Designing a minibinder against YtxJ

The target is the bacillithiol system redox-active protein YtxJ, and the binder is a helical miniprotein of 72 residues.

Target sequence: MSLFGLFGSKDPSEKKEKKQLPWENLTSLEQLDEISKISETQPVAIFKHSTRCGISRMVLNQFEASYDIDPAEMRLFFLDLLSYRQVSDEVAIRFQILHQSPQLIVVKNGVAVHQASHHNIQTAELKQFTEI

Starting binder: NRKNLTKEEFKEKYKDYLKKQFRIFLEENYGYNDEQIEGASQSMYDSFVDMMKFLFNPDPEQFEELVKESEQ

The predicted pose of the binder on its target:
């Protein structure tokens, strides 16, 4: 399924640079403990991005264009996996998932309840996790 | 007005970019080293191209921007 068609047909009054997602940067191991705790009351999404990967860039652009979840309903973390390789490695270990790039992970109650990679990353899939 | 490239036209037009991105994809997702990348099959490359062209199906202007960014 292609997300570019959906993305490219948006309202002409919308400017891409005005779409500001509630990104929180994931840059430390201590934050993984914080994420586990947050996830007891709010689902947490972690987006792993590679700055040298064109697939990762295309997926990130599509994700940002279609994301429409209220920050009260989901916390959204950005992980630059090349800059924070130790954190990226620990995400895989802690949440028991095979590393891929790009990768979207949803954490609830300290465990990964969803992961998707590459073209399977779709914002429509996230809304199911905003229900408690 | 040429709107859509065939797979073979796409492979030829963006050959250098696609080969570079295939190498990055193998490294980042599978931990391949240079020897393993050189040994990668044509069918793996073709599957990668299918993903780029048909599953992502990028807007041509946005794709050209990505290609240009990769050349910097």
């Amino acid at each position: 399924m292609s997300l570019f068609g959906l993305f490219g047909s948006k309202d002409p009054s919308e400017k891409k640079e005005k779409k500001q997602l509630p990104w929180e940067n994931l840059t430390s191991l201590e934050q993984l403990d914080e994420i586990s705790k947050i996830s007891e009351t709010q689902p947490v999404a972690i987006f792993k991005h590679s700055t040298r990967c064109g697939i990762s860039r295309m997926v990130l652009n599509q994700f940002e264009a279609s994301y429409d979840i209220d920050p009260a309903e989901m916390r959204l973390f950005f992980l630059d996996l090349l800059s924070y390789r130790q954190v990226s490695d620990e995400v895989a270990i802690r949440f028991q998932i095979l590393h891929q790039s790009p990768q979207l992970i949803v954490v609830k109650n300290g465990v990964a309840v969803h992961q998707a990679s590459h073209h399977n990353i779709q914002t429509a899939e996230l809304k199911q996790f905003t229900e408690i | 007005n040429r709107k859509n490239l065939t797979k073979e036209e796409f492979k030829e037009k963006y050959k250098d970019y696609l080969k570079k991105q295939f190498r990055i994809f193998l490294e980042e997702n599978y931990g391949y080293n240079d020897e393993q990348i050189e040994g990668a099959s044509q069918s793996m490359y073709d599957s990668f191209v299918d993903m780029m062209k048909f599953l992502f199906n990028p807007d041509p202007e946005q794709f050209e921007e990505l290609v240009k960014e990769s050349e910097q």

The target's site combines a hydrophobic helical patch (Ile55, Met58, Val59) with polar loops carrying Ser50, Arg52, His99, Ser101, His118 and His119. All structures and outcomes here are computed, and none has been confirmed by experiment. Mutations are always in the binder, and the residues it touches are the target's.

1. What does p.Phe56His/p.Phe63Ser do? Phe56, in helix 3, rests on the target's hydrophobic patch, His118 and His119, while Phe63, in helix 4, grazes Met58. Prediction: computed binding drops sharply. The mutant cannot be placed reliably, perhaps because polar side chains suit this greasy surface poorly.

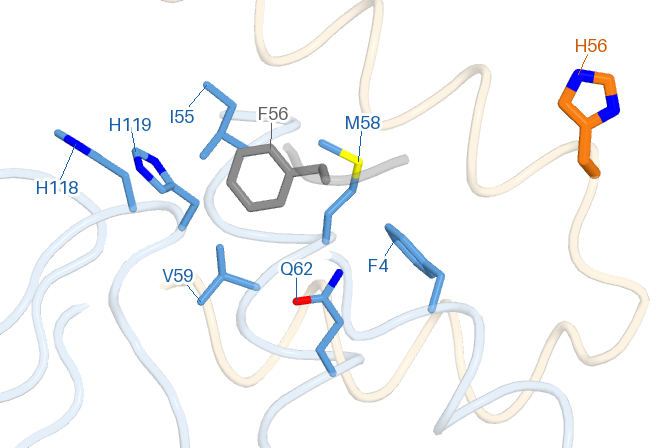
p.Phe56His overlaid on the earlier pose, with the old side chain gray, the new one orange and target residues including Ile55, Met58 and His119 blue. Only one of the repeated predictions is pictured each time, with dashes for its possible hydrogen bonds; the discussion ignores those that don't recur across predictions.

2. How does p.Gln21Ala/p.Glu69Tyr fare? Gln21, in helix 1, hydrogen-bonds to the backbone of target Gly54, and Glu69, in helix 4, forms a salt bridge with Arg57. Prediction: affinity is about unchanged. Both contacts vanish, but a shifted pose brings binder Met51 and Phe54 onto target His119, which may compensate.

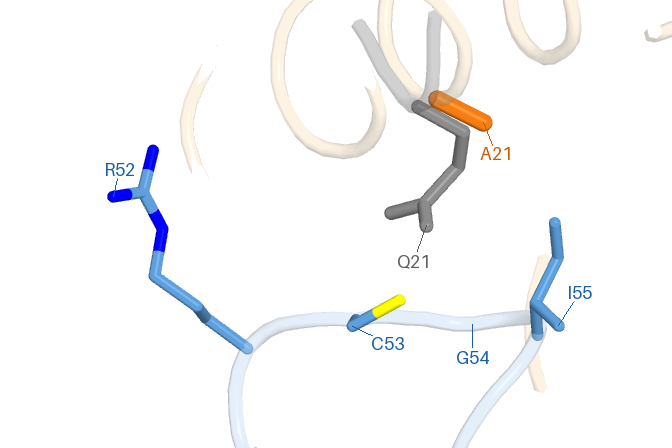
p.Gln21Ala beside target Arg52, Cys53, Gly54 and Ile55.

3. What about p.Glu28Trp/p.Leu55Ala? Glu28, in helix 1, pairs with target Arg52 and hydrogen-bonds to Ser50, Ser101 and His99. Leu55, in helix 3, touches His119. Prediction: a large loss. Trp28 lies against target Leu81 and Leu82 instead, while Ala55 still reaches His119. Losing the polar network is a likely cause.

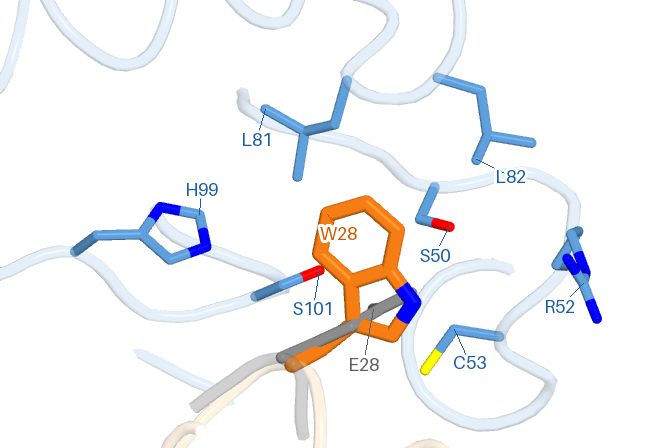
p.Glu28Trp among target Ser50, Arg52, Leu81, Leu82 and Ser101.

4. Does p.Glu27Asp/p.Met52Ile matter? Glu27, in helix 1, forms a salt bridge with target Arg52, and Met52, in helix 3, covers Ile55 and Met58. Prediction: the pair is harmless but brings no gain. Both replacements keep those contacts, probably because charge and hydrophobicity are preserved.

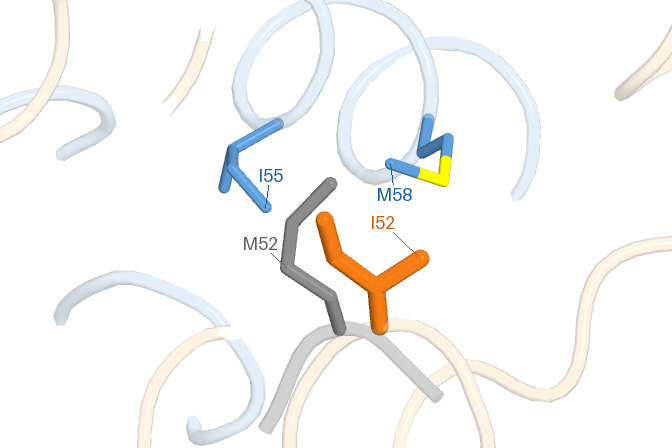
p.Met52Ile with target Ile55 and Met58.

5. What follows from p.Asn29Tyr/p.Gln62Trp? Asn29, in helix 1, hydrogen-bonds to target His118 and the Ser101 backbone. Binder Gln62, in helix 4, has no stable partner. Prediction: the mutant binds much more weakly. The pose moves, and Trp62 reaches target Met58 and Asn61, but Tyr29 merely leans on His118. Binder Glu28 also loses hydrogen bonds, suggesting that the ring disturbs this polar corner.

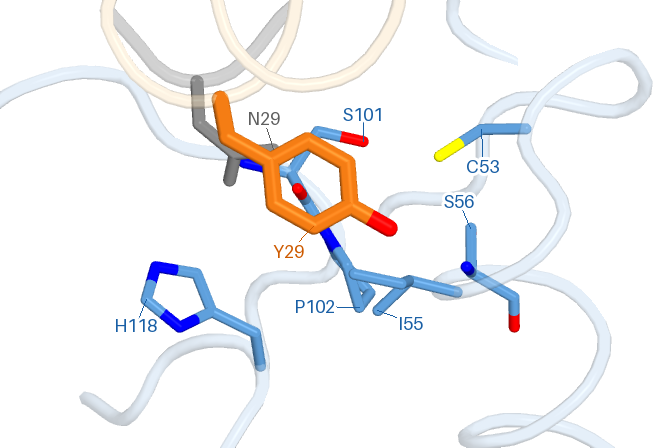
p.Asn29Tyr near target Ser101 and His118, with the old binder overlaid on the new pose.

6. And p.Asn29Tyr/p.Leu66Ala? Asn29 bonds to target Ser101 and His118, while Leu66, in helix 4, lies against Arg57 and Met58. Prediction: affinity decreases greatly. No dependable pose emerges, but the tyrosine shared with the previous mutant is a reasonable suspect.

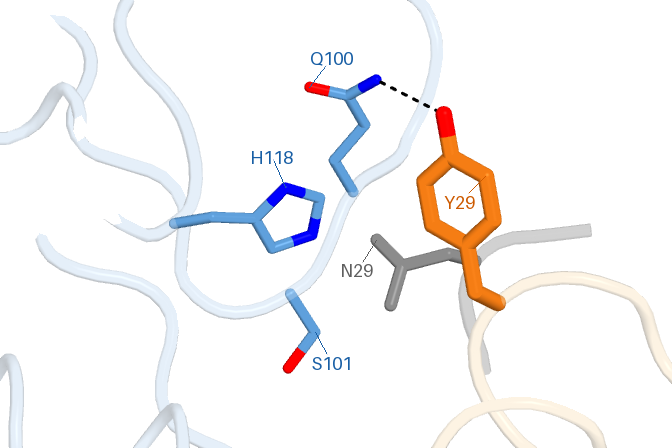
p.Asn29Tyr with target Gln100, Ser101 and His118.

7. What does p.Tyr32Trp/p.Met52Phe change? Tyr32 sits in a loop with no lasting target contact, and Met52 touches target Ile55 and Met58. Prediction: a large gain, making this the best design so far. Trp32 has no steady partner either, while Phe52 adds target Gly54, whose lack of a side chain may leave room for a ring. The pose shifts, bringing binder Leu55 onto target Ile55, and binder Met51 and Phe54 onto His119. Either mutation could contribute, and both carry forward.

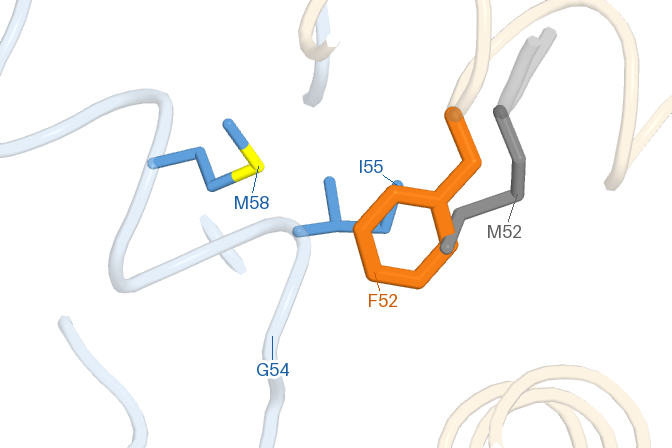
p.Met52Phe with target Gly54, Ile55 and Met58.

8. How does p.Gln62Phe/p.Leu66Asp compare? Binder Gln62 now hydrogen-bonds to the backbone of target Arg57 and touches Met58 and Asn61. Leu66 rests on Arg57 and Met58. Prediction: computed binding holds level. Phe62 lies against Arg57, Met58 and Asn61, and Asp66 forms a salt bridge with Arg57 as binder Glu69 loses its own, plausibly an even trade.

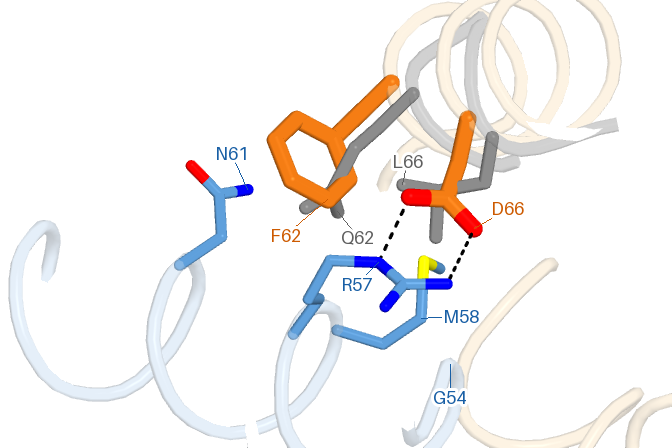
p.Gln62Phe/p.Leu66Asp with target Arg57, Met58 and Asn61.

9. What happens with p.Gln62Asn/p.Phe63Ile? Binder Gln62 meets target Arg57, Met58 and Asn61, and Phe63 now sits on Met58. Prediction: the pair is very harmful. Neither replacement holds a contact, probably for lack of reach, and binder Asp59 loses its hydrogen bond to target Asn61.

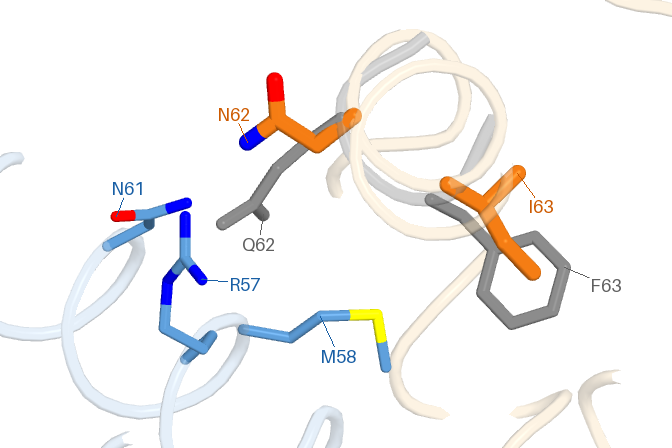
p.Gln62Asn/p.Phe63Ile with target Arg57, Met58 and Asn61.

10. What of p.Gln62Asn/p.Phe63Asp, which replaces the same residues around target Met58? Prediction: computed binding goes down. Both positions again disengage. The pose shifts and binder Phe56 picks up Met58, which may explain why the loss is milder than the previous one.

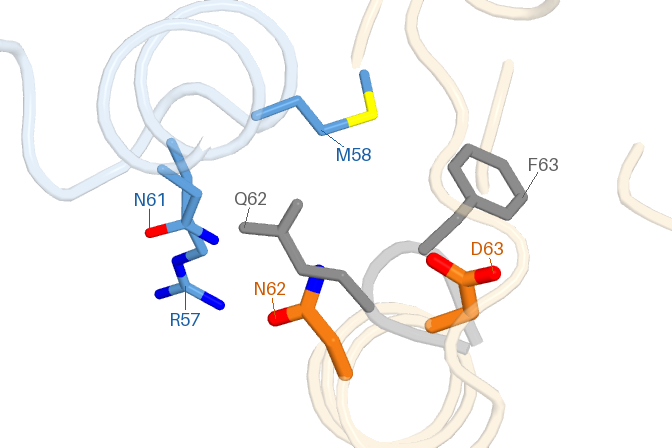
p.Gln62Asn/p.Phe63Asp beside target Arg57, Met58 and Asn61.

11. Where does p.Met51Ile/p.Phe63Val lead? Met51, in helix 3, spans target Ile55, His118 and His119, and Phe63 touches Met58. Prediction: the mutant binds more weakly. Ile51 only brushes Ile55, Val63 loses contact, and binder Phe52 leaves target Gly54 and Ile55 as the pose moves. Short, branched side chains seem unable to bridge the same gaps.

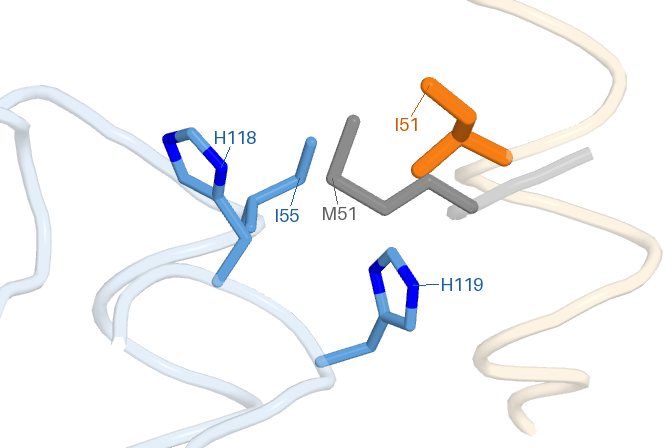
p.Met51Ile with target Ile55, His118 and His119.

12. What is the effect of p.Gln21Tyr/p.Phe63Leu? Gln21 now hydrogen-bonds to the backbone of target Arg52 and Gly54, while Phe63 covers Met58. Prediction: a large loss. With no trustworthy pose, the cause is uncertain. Alanine at binder position 21 was tolerated earlier, so crowding by tyrosine or removal of the Phe63 ring may matter more than the hydrogen bonds.

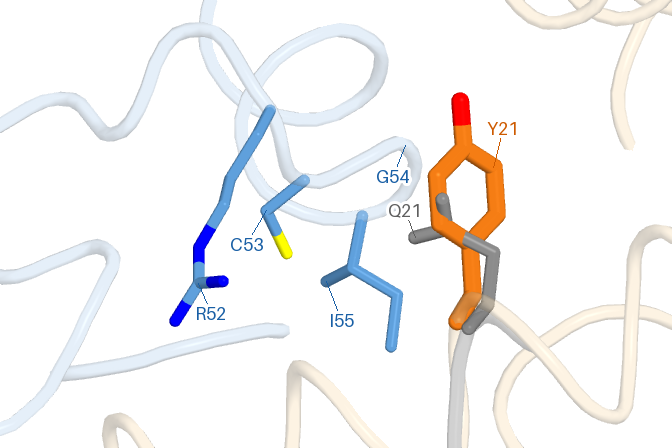
p.Gln21Tyr near target Arg52, Cys53, Gly54 and Ile55.

13. How about p.Glu28Asp/p.Gln62Lys? Glu28 engages target Ser50, Arg52, His99 and Ser101, and binder Gln62 meets Arg57, Met58 and Asn61. Prediction: affinity increases, and both mutations join the best design so far. Asp28 keeps the network except for Ser101. Lys62 still touches Met58 and Asn61, but loses the backbone hydrogen bond and puts a positive charge near Arg57. These contacts do not explain the gain.

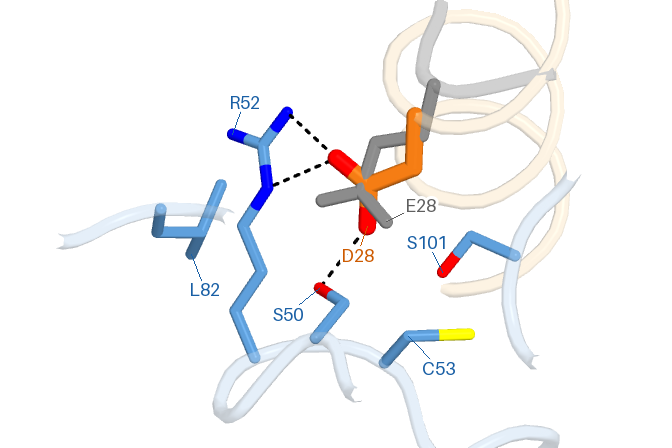
p.Glu28Asp among target Ser50, Arg52 and Ser101.

14. What comes of p.Ile24Asp/p.Phe52Val? Ile24, in helix 1, lies on target Arg52 and Cys53, and Phe52 on Gly54 and Ile55. Prediction: computed binding falls steeply. Asp24 retains only Arg52 and Val52 only Ile55, so the likely cost is reduced nonpolar cover over Cys53 and Gly54.

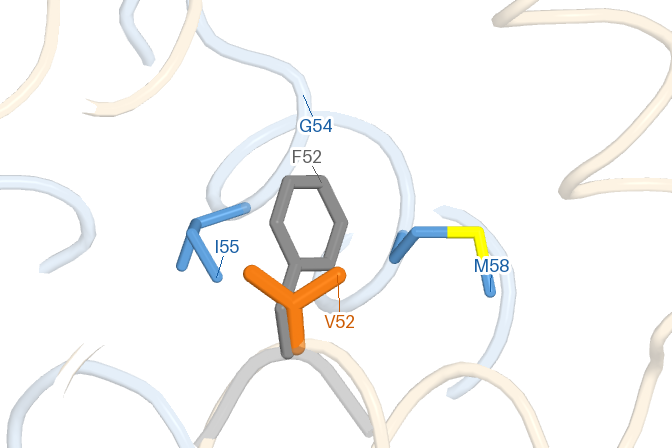
p.Phe52Val with target Gly54, Ile55 and Met58.

15. Does p.Lys62Arg/p.Leu66Val make a difference? Lys62 touches target Met58 and Asn61 close to Arg57, and Leu66 contacts Arg57 and Met58. Prediction: affinity decreases. Both replacements keep those partners, but binder Asp59 loses its hydrogen bond to target Asn61. That, or a looser fit from the smaller valine, could be responsible.

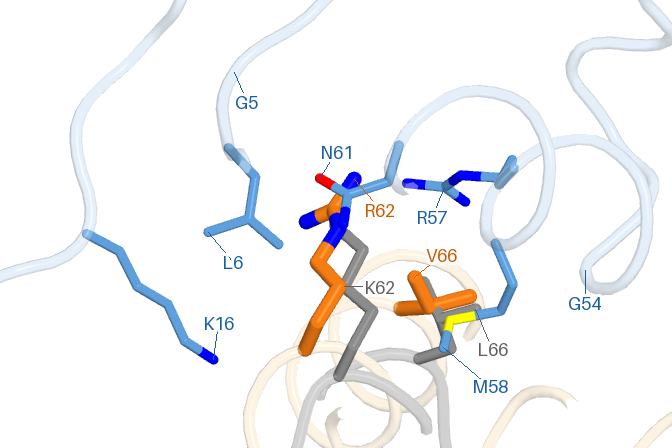
p.Lys62Arg/p.Leu66Val with target Gly54, Arg57, Met58 and Asn61.

16. What does p.Asn29His/p.Phe63Met bring? Asn29 bonds to target Ser101 and His118, and Phe63 rests on Met58. Prediction: the pair is harmful. His29 keeps the Ser101 backbone bond but not the one to His118, and Met63 still touches Met58. Either may fit less closely than the original.

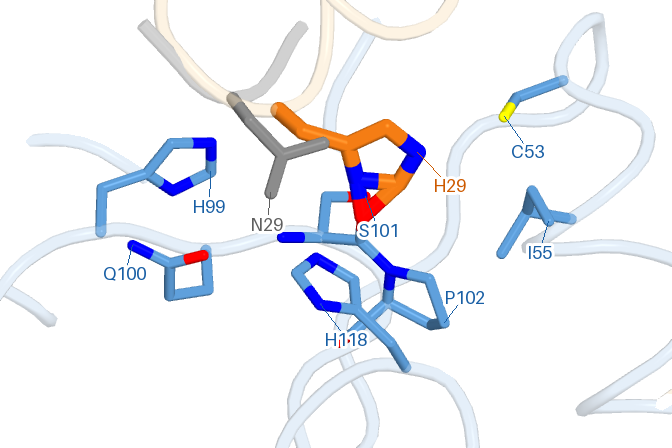
p.Asn29His among target His99, Gln100, Ser101 and His118.

17. How does p.Leu55Ser/p.Leu66Glu turn out? Leu55 now touches target Ile55, Met58, Val59 and His119, with a backbone hydrogen bond to the target's Gln62. Leu66 covers Arg57 and Met58. Prediction: the mutant binds far more weakly. Ser55 keeps only His119, and Glu66 forms a salt bridge with Arg57. An acid at binder position 66 was tolerated in mutant 8, so lost hydrophobic packing at 55 is the likelier cause.

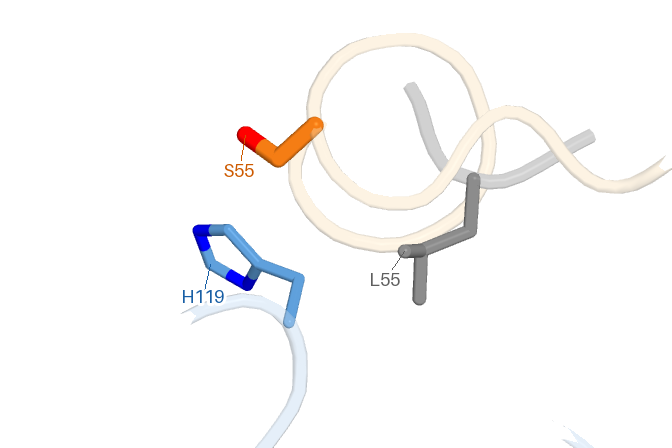
p.Leu55Ser beside target His119, with the old binder overlaid on the new pose.

18. And p.Asn29His/p.Leu66Gln? Asn29 links target Ser101 and His118, and Leu66 leans on Arg57 and Met58. Prediction: a large loss. His29 bonds to both of the old partners and also touches Gln100, while Gln66 keeps its neighbours and adds a hydrogen bond to the Gly54 backbone. The contacts offer no clear explanation.

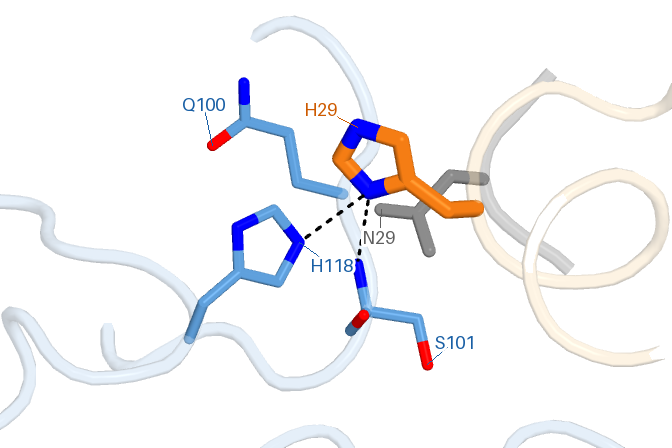
p.Asn29His with target Gln100, Ser101 and His118.

19. What results from p.Asp28Glu/p.Lys62Phe? Asp28 engages target Ser50, Arg52 and His99, and Lys62 touches Met58 and Asn61 near Arg57. Prediction: computed binding is essentially unchanged, and the pair is not kept. Glu28 holds Ser50 and His99 without the salt bridge, while Phe62 lies against Arg57, Met58 and Asn61. Relief of charge repulsion may offset the missing bridge.

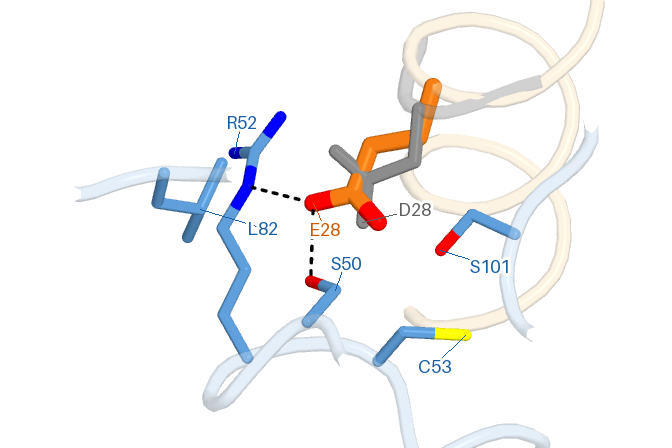
p.Asp28Glu among target Ser50, Arg52 and Ser101.

The best design overall is mutant 13, which carries p.Glu28Asp/p.Tyr32Trp/p.Met52Phe/p.Gln62Lys. It is predicted to bind much more tightly than the starting binder, and its interface is modelled with confidence.

Final binder: NRKNLTKEEFKEKYKDYLKKQFRIFLEDNYGWNDEQIEGASQSMYDSFVDMFKFLFNPDPEKFEELVKESEQ

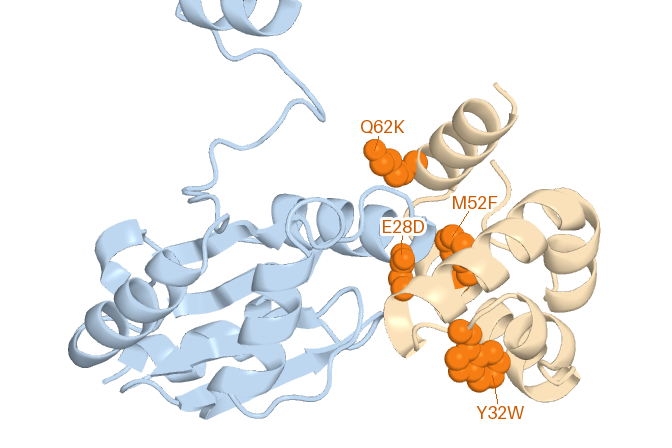
The final complex, with the target pale blue, the binder pale orange and side chains that differ from the start as orange spheres.

On binder helix 1, the predictions favor polar partners for the target's loops. Acids at 27 and 28 face target Arg52, and either Asp or Glu can serve. Asn29 links target Ser101 and His118, and every mutant replacing it shows a predicted loss. Nearby, Ile24 gives nonpolar cover to target Cys53.

On helices 3 and 4, they favor substantial hydrophobic side chains: binder Met51, Phe52 and Leu55 around target Ile55, and binder Phe63 and Leu66 on target Met58. Binder position 62 accepts Gln, Lys or Phe, all long enough to reach the target, and Asp66 is tolerated alongside Phe62.

Because the mutations come in pairs, any rule for one position is an inference. Still, the predictions argue against bulky rings at binder positions 21, 28 and 29, and against smaller or polar replacements at 24, 51, 52, 55, 56 and 63.